# Fitting a minibinder to a CENP-V/GFA domain protein

How can a small helical protein cover a greasy surface while satisfying the charges and backbone groups scattered around it? That is the problem posed by this site on a CENP-V/GFA domain-containing protein from Alphaproteobacteria, where a helix bearing leucines, valines and arginines lies beside several strands and an acidic loop.

Target sequence: MGLLVMIQYRHLVLTKVRDILMVQFMGGCLCGTIRYAVNAEPQRIHNCHCDTCRKVTGSAFATNIFVAEDDIVITQGEPKSFSHTADSGNTVVKEFCANCGSQLFGHGTGRPGVKNIKVGSIDDASFVQPIANLYVKRALPFTQIDPSLDCFDEMP

Starting binder, 63 residues with three helices: QNPPTREEAKEMAKAMVLFAAKRRPKIDYEEFYEELMEIAAPHPDLEKDVVKFMEELIKELSQ

All structures and binding effects here come from computation, not measurement. A script chooses the mutations, and each candidate is built on and compared with the baseline, the best design so far. Residues belong to the binder unless marked as the target's.

## Candidate 1: E31→D

E31, in helix 2, has no steady partner on the target. Shortening it leaves the modelled interface about as good as before. D31 only grazes target R10, probably too lightly to matter, and the baseline stays.

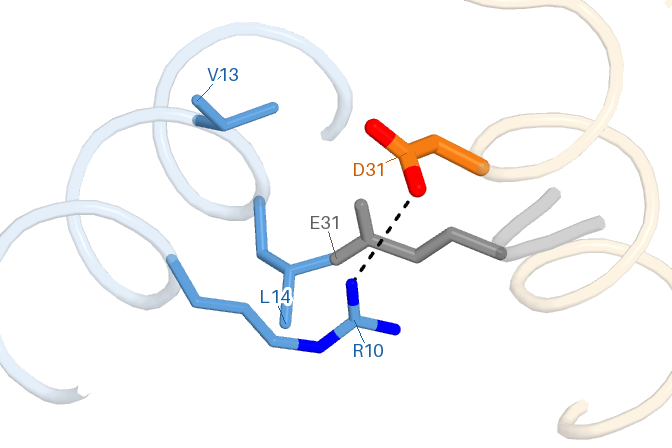
E31→D near target R10, V13 and L14, with the old side chain gray, the new one orange and target residues blue. The close-ups each come from a single predicted structure, whose polar contacts are dashed; the text follows the consensus of the predictions, so the two can differ.

## Candidate 2: E11→I, R23→T, F32→Y

In helix 1, E11 forms a salt bridge with target R35 and a hydrogen bond with target T75, while R23 does the same with target D71 and N39. F32, in helix 2, rests against target L21.

The modelled interface deteriorates sharply, and the binder can no longer be placed with confidence. Removing both charged anchors is a plausible cause, though the tyrosine may contribute.

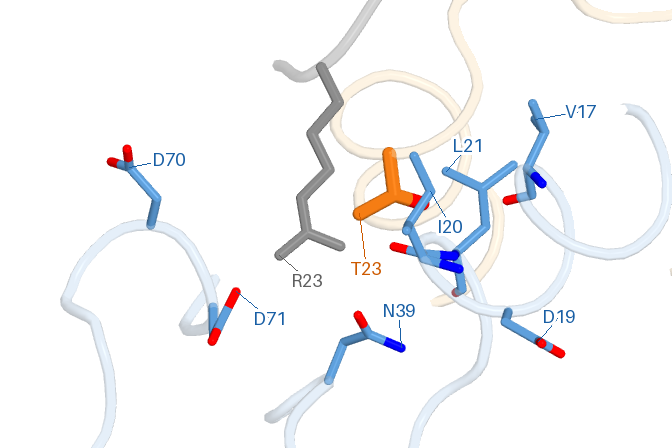
R23→T, overlaid on the baseline's pose, near target I20, N39, D70 and D71.

## Candidate 3: A15→M, L18→F, K22→L

All three sit in helix 1. A15 lightly touches target V23, A37, V73 and T75, L18 lies against target V73 and T75, and K22 hydrogen-bonds to the backbone of target D70 and I72.

This candidate is expected to be a much weaker binder. No reliable pose emerges, so the reasons are tentative: larger side chains may crowd the strands, and leucine cannot supply lysine's hydrogen bonds.

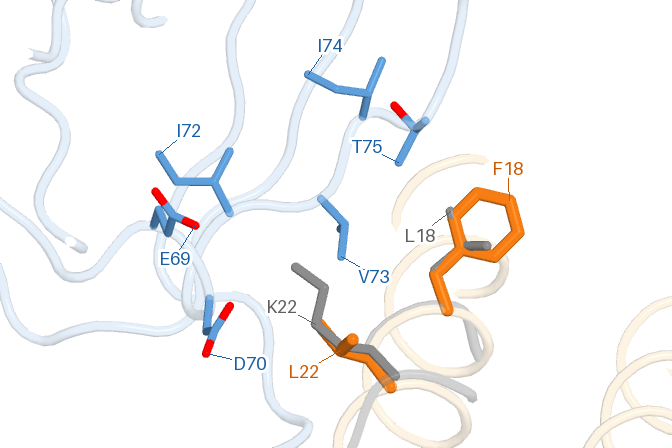
K22→L and L18→F, overlaid on the baseline's pose, near target D70, I72, V73 and T75.

## Candidate 4: E56→D

E56 lies in helix 3, away from the target. Predicted binding is essentially unchanged, and the mutation is not kept. D56 is also out of reach, which likely explains the indifference.

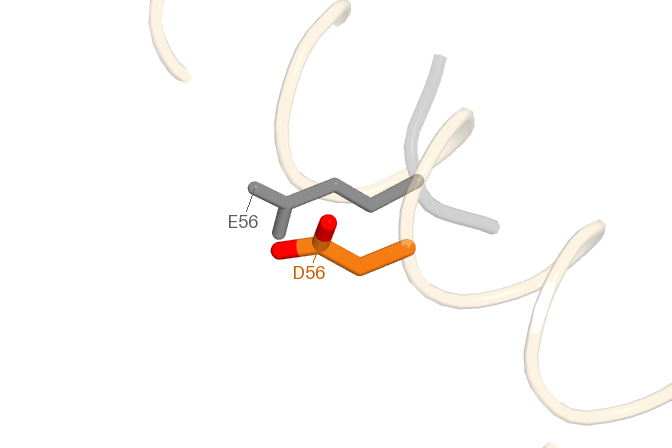
E56→D, with no target residue close enough to draw.

## Candidate 5: Y29→F

This mutation removes the hydroxyl from Y29, a helix 2 residue with no lasting target contact. The modelled interface holds level, so the baseline stands. F29 finds no partner either, and small rearrangements elsewhere bring no apparent net gain.

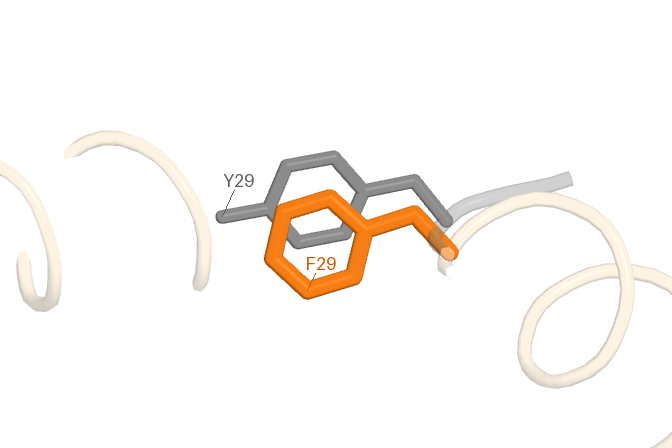
Y29→F, with no target residue near enough to show.

## Candidate 6: E11→F

Phenylalanine replaces the glutamate that lies against target M26 and bonds to target R35 and T75. The swap is predicted to destabilize the complex severely.

F11 still covers those residues and also reaches target A37, but the salt bridge and hydrogen bond are gone. Because this mutation comes alone, it is good evidence that packing cannot substitute for polar pairing here.

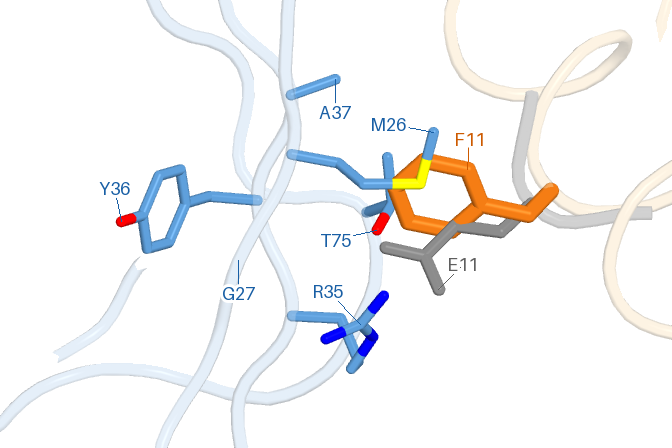
E11→F among target M26, R35, A37 and T75.

## Candidate 7: E30→D

E30, in helix 2, does not engage the target. Trimming it makes no appreciable difference to predicted binding, and it is left as glutamate. D30 keeps the charge and adds no contact, so the target probably sees the same surface.

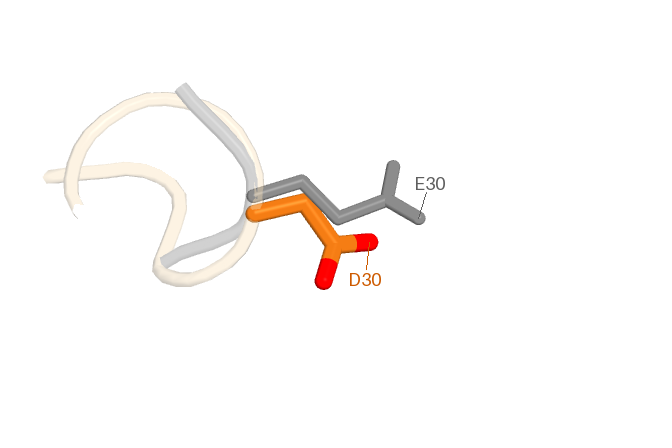
E30→D, with no target residue within drawing range.

## Candidate 8: M12→W, R23→N, D28→Q

M12, in helix 1, leans on target M26. R23 bonds to target N39 and D71 and to the backbone of target I20 and D70, while the loop residue D28 has no steady partner.

Together, the mutations make the modelled interface far worse. W12 adds contact with target V23 and Q28 reaches target V13, but N23 merely brushes target L21 and N39. The new packing apparently cannot repay the lost polar network, although no mutation is isolated.

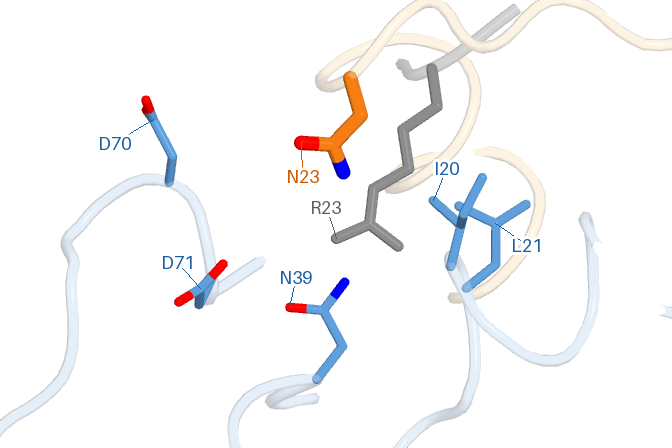
R23→N near target L21, N39, D70 and D71.

## Candidate 9: A20→I, K22→I, E35→D

A20, in helix 1, touches target L21, and K22 holds the backbone of target D70 and I72. In helix 2, E35 forms a salt bridge with target R18.

A far weaker binder is expected. Both isoleucines keep their positions' packing partners, but I22 lacks the hydrogen bonds, and D35 no longer reaches target R18. F19 also slips off target L21 and A37. Several losses may be adding up.

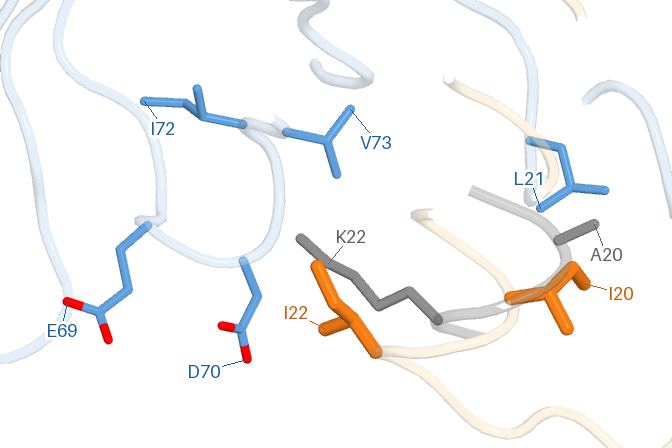
K22→I and A20→I beside target L21, D70 and I72.

## Candidate 10: R23→K

Lysine replaces the arginine that links target I20 to target N39, D70 and D71. The modelled interface improves, and this candidate becomes the baseline.

K23 retains the hydrogen bond to target N39 and the salt bridge with target D71, while giving up arginine's backbone bonds. The retained pairings therefore look like the important ones. The contacts alone do not explain why lysine does better.

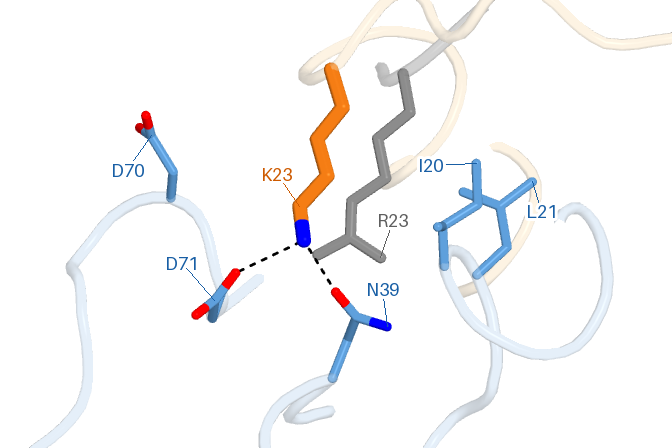
R23→K facing target I20, N39, D70 and D71.

## Candidate 11: A13→V, E31→D, E35→V

Neither A13, in helix 1, nor E31 has a steady target contact, while E35 pairs with target R18. The combination is predicted to stabilize the complex, and all three mutations join K23 in the baseline.

V35 trades the salt bridge for packing against target L14, V17 and R18, a natural setting for a nonpolar side chain. D31 and the unmutated E34 now both pair with target R10 and touch target L14, and M16 meets target M22. The binder's V13 stays off the interface.

Helix 2 seems better seated on the target's helix. Since E31→D alone made no difference earlier, any benefit from it probably depends on the changed surroundings.

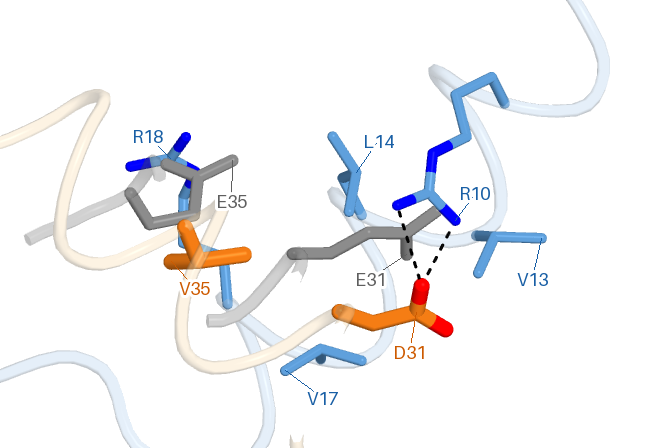
E35→V and E31→D along target R10, L14, V17 and R18.

## Candidate 12: I27→P, D31→E, V35→A

The loop residue I27 skims target V17, I20 and L21. D31 pairs with target R10, and V35 covers target L14, V17 and R18.

Here the modelled interface deteriorates. E31 touches target V13 without forming the salt bridge, A35 retains only target V17, and nearby P25 lets go of target I20 and L21. Thinner packing, the lost charge pair and a loop reshaped by proline could each contribute.

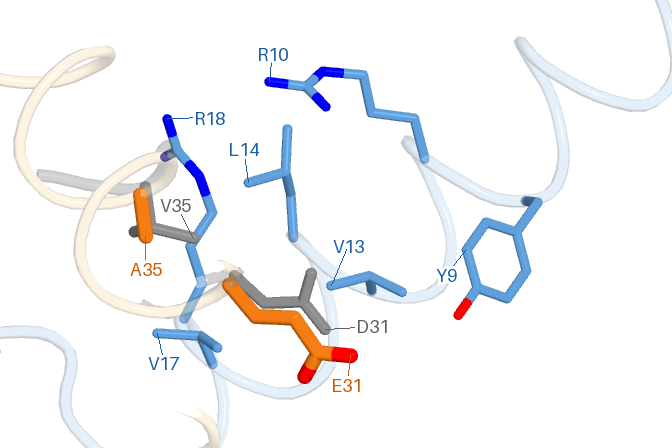
D31→E and V35→A near target R10, V13, L14, V17 and R18.

## Candidate 13: P25→M, D31→E, F53→W

P25, in the loop, nestles against target I20 and L21. D31 engages target R10 and L14, and F53, in helix 3, has no target partner.

The result is expected to be a weaker binder. M25 keeps proline's partners and W53 gains none, but E31 again settles on target V13 with no salt bridge. The repetition hints that the shorter acid suits this baseline, though other mutations accompany it both times.

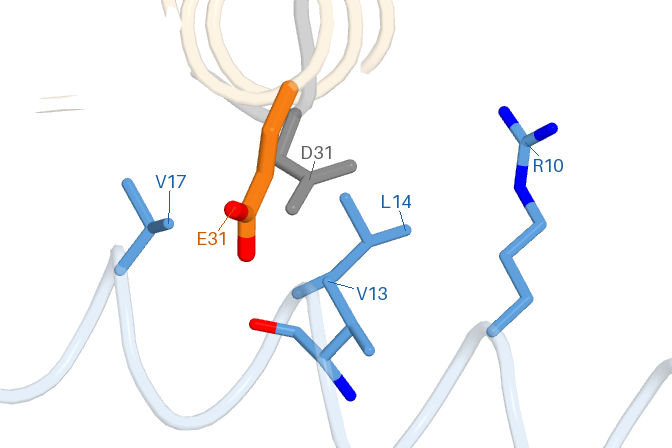
D31→E beside target R10, V13, L14 and V17.

## Candidate 14: M16→L, F19→L, K23→D

Along helix 1, M16 contacts target L21 and M22, F19 sits among target A37, V38, N39, D71, I72 and V73, and K23 pairs with target D71.

These mutations are predicted to destabilize the complex greatly, leaving no trustworthy pose. Aspartate would bring a negative charge up to the acidic loop, and leucine may underfill the space around F19, but their effects cannot be separated.

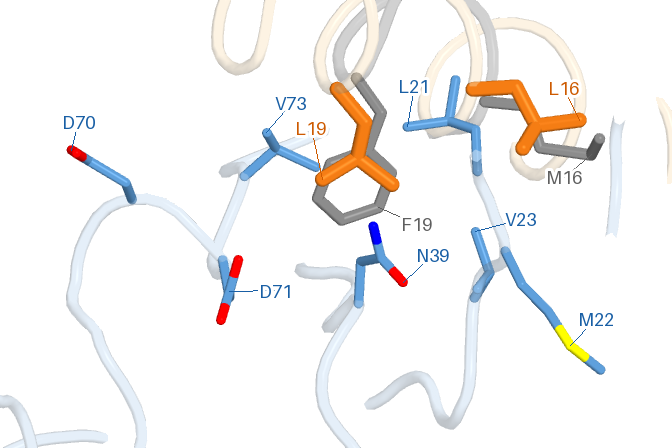
F19→L and M16→L, overlaid on the baseline's pose, near target L21, M22, N39 and V73.

## Candidate 15: Y29→F

Y29 still has no steady target contact in the current baseline. Removing its hydroxyl again leaves predicted binding about the same, and tyrosine stays. F29 remains unengaged, suggesting that the hydroxyl matters little in either setting.

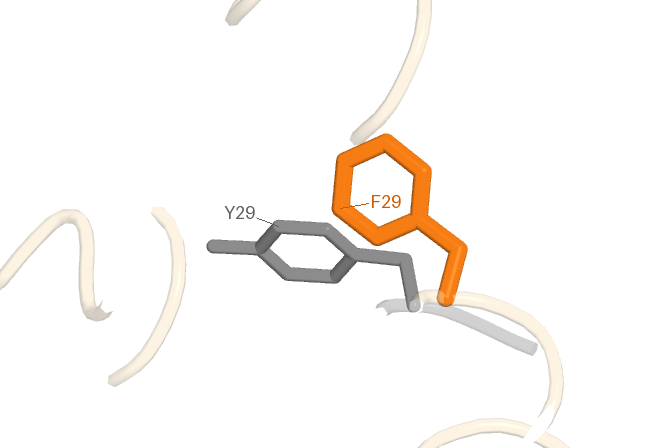
Y29→F, with no target residue close enough to appear.

## Candidate 16: M12→I

A branched side chain replaces the methionine resting on target M26. The modelled interface neither improves nor deteriorates appreciably, so M12 is retained. I12 touches the same residue and seems an adequate stand-in, even though M16 loses contact with target M22.

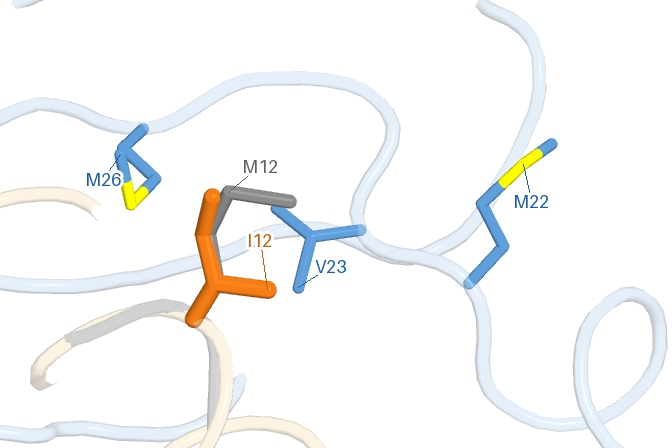
M12→I near target M22, V23 and M26.

## Candidate 17: E8→R, A15→G, A20→L

These helix 1 residues make only glancing contacts: E8 with target M26, A15 with target V23, A37, V73 and T75, and A20 with target L21.

The prediction is for weaker binding. Yet R8 gains a salt bridge with target D123, L20 sits more firmly on target L21, and G15 keeps the same neighbors. The contacts do not explain the decline. One possibility is that glycine, a poor helix former, loosens helix 1.

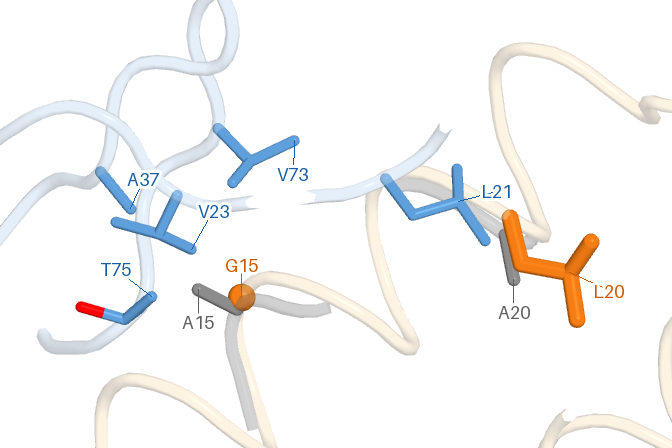
A15→G and A20→L near target L21, V23, A37, V73 and T75.

## Candidate 18: E8→G, D31→Y, E34→G

E8 just reaches target M26, while D31 and E34 both form salt bridges with target R10 and touch target L14. With all three acids replaced, the modelled interface deteriorates.

Y31 lies against target R10 and V13 but offers no charge, and neither glycine holds a contact. V35 also loses target L14 and R18, which suggests that the helix 2 acids help position the neighboring hydrophobic patch.

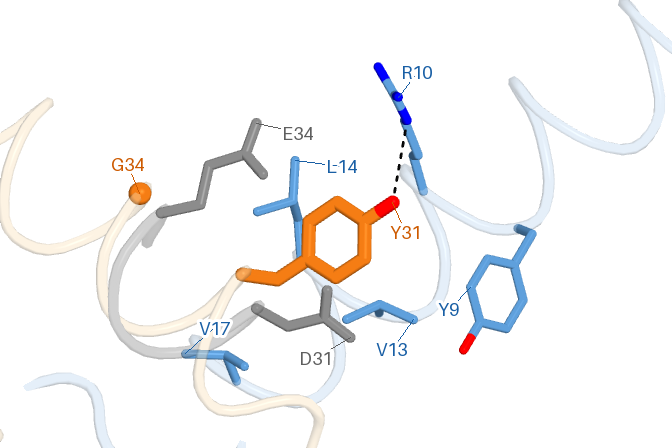
D31→Y and E34→G near target R10, V13, L14 and V17.

## The final design

The best design overall is candidate 11, which carries A13→V, R23→K, E31→D and E35→V. Its interface is modelled with confidence, and it is expected to be a much stronger binder than the starting design.

Final sequence: QNPPTREEAKEMVKAMVLFAAKKRPKIDYEDFYEVLMEIAAPHPDLEKDVVKFMEELIKELSQ

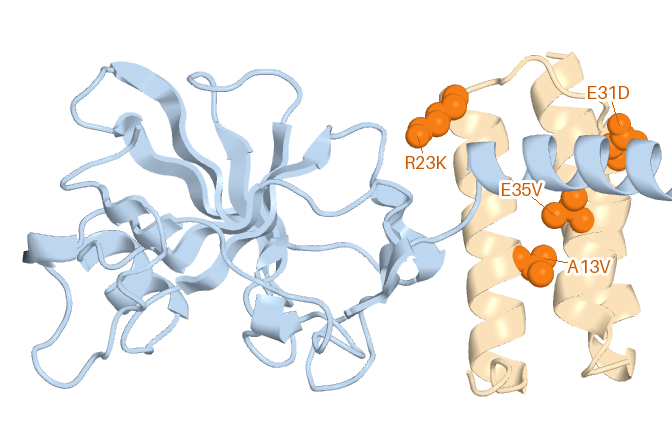
The final complex, with the target pale blue, the binder pale orange and the side chains that differ from the start as orange spheres.

## What this target wants from a binder

The predictions favor a helix 1 with polar anchors on either side of a hydrophobic middle. The clearest evidence, from single mutations, supports glutamate at 11 for target R35 and T75, and lysine at 23 for target N39 and D71. Between them, the favored design places M16 against target L21 and M22, L18 and aromatic F19 on the strands, and a small alanine at 15. K22 donates hydrogen bonds to the backbone around the acidic loop. Support for these positions comes from contacts and combined mutations, so it is less certain.

On helix 2, the predictions favor acids at 31 and 34 facing target R10, apparently with aspartate preferred at 31. Nonpolar F32 and V35 cover target L14, V17 and L21, E38 pairs with target R18, and P25 extends the packing from the loop. Conservative swaps at 12, 29, 30 and 56 make little predicted difference.

The modelling argues against trading the helix 1 anchors for hydrophobic or short side chains. More tentatively, it discourages adding bulk at 15 and 18, stripping the acids near target R10, and putting glycine in the contacting helices. At this site, extra contacts appear to count for less than matching each side chain to the chemistry opposite it.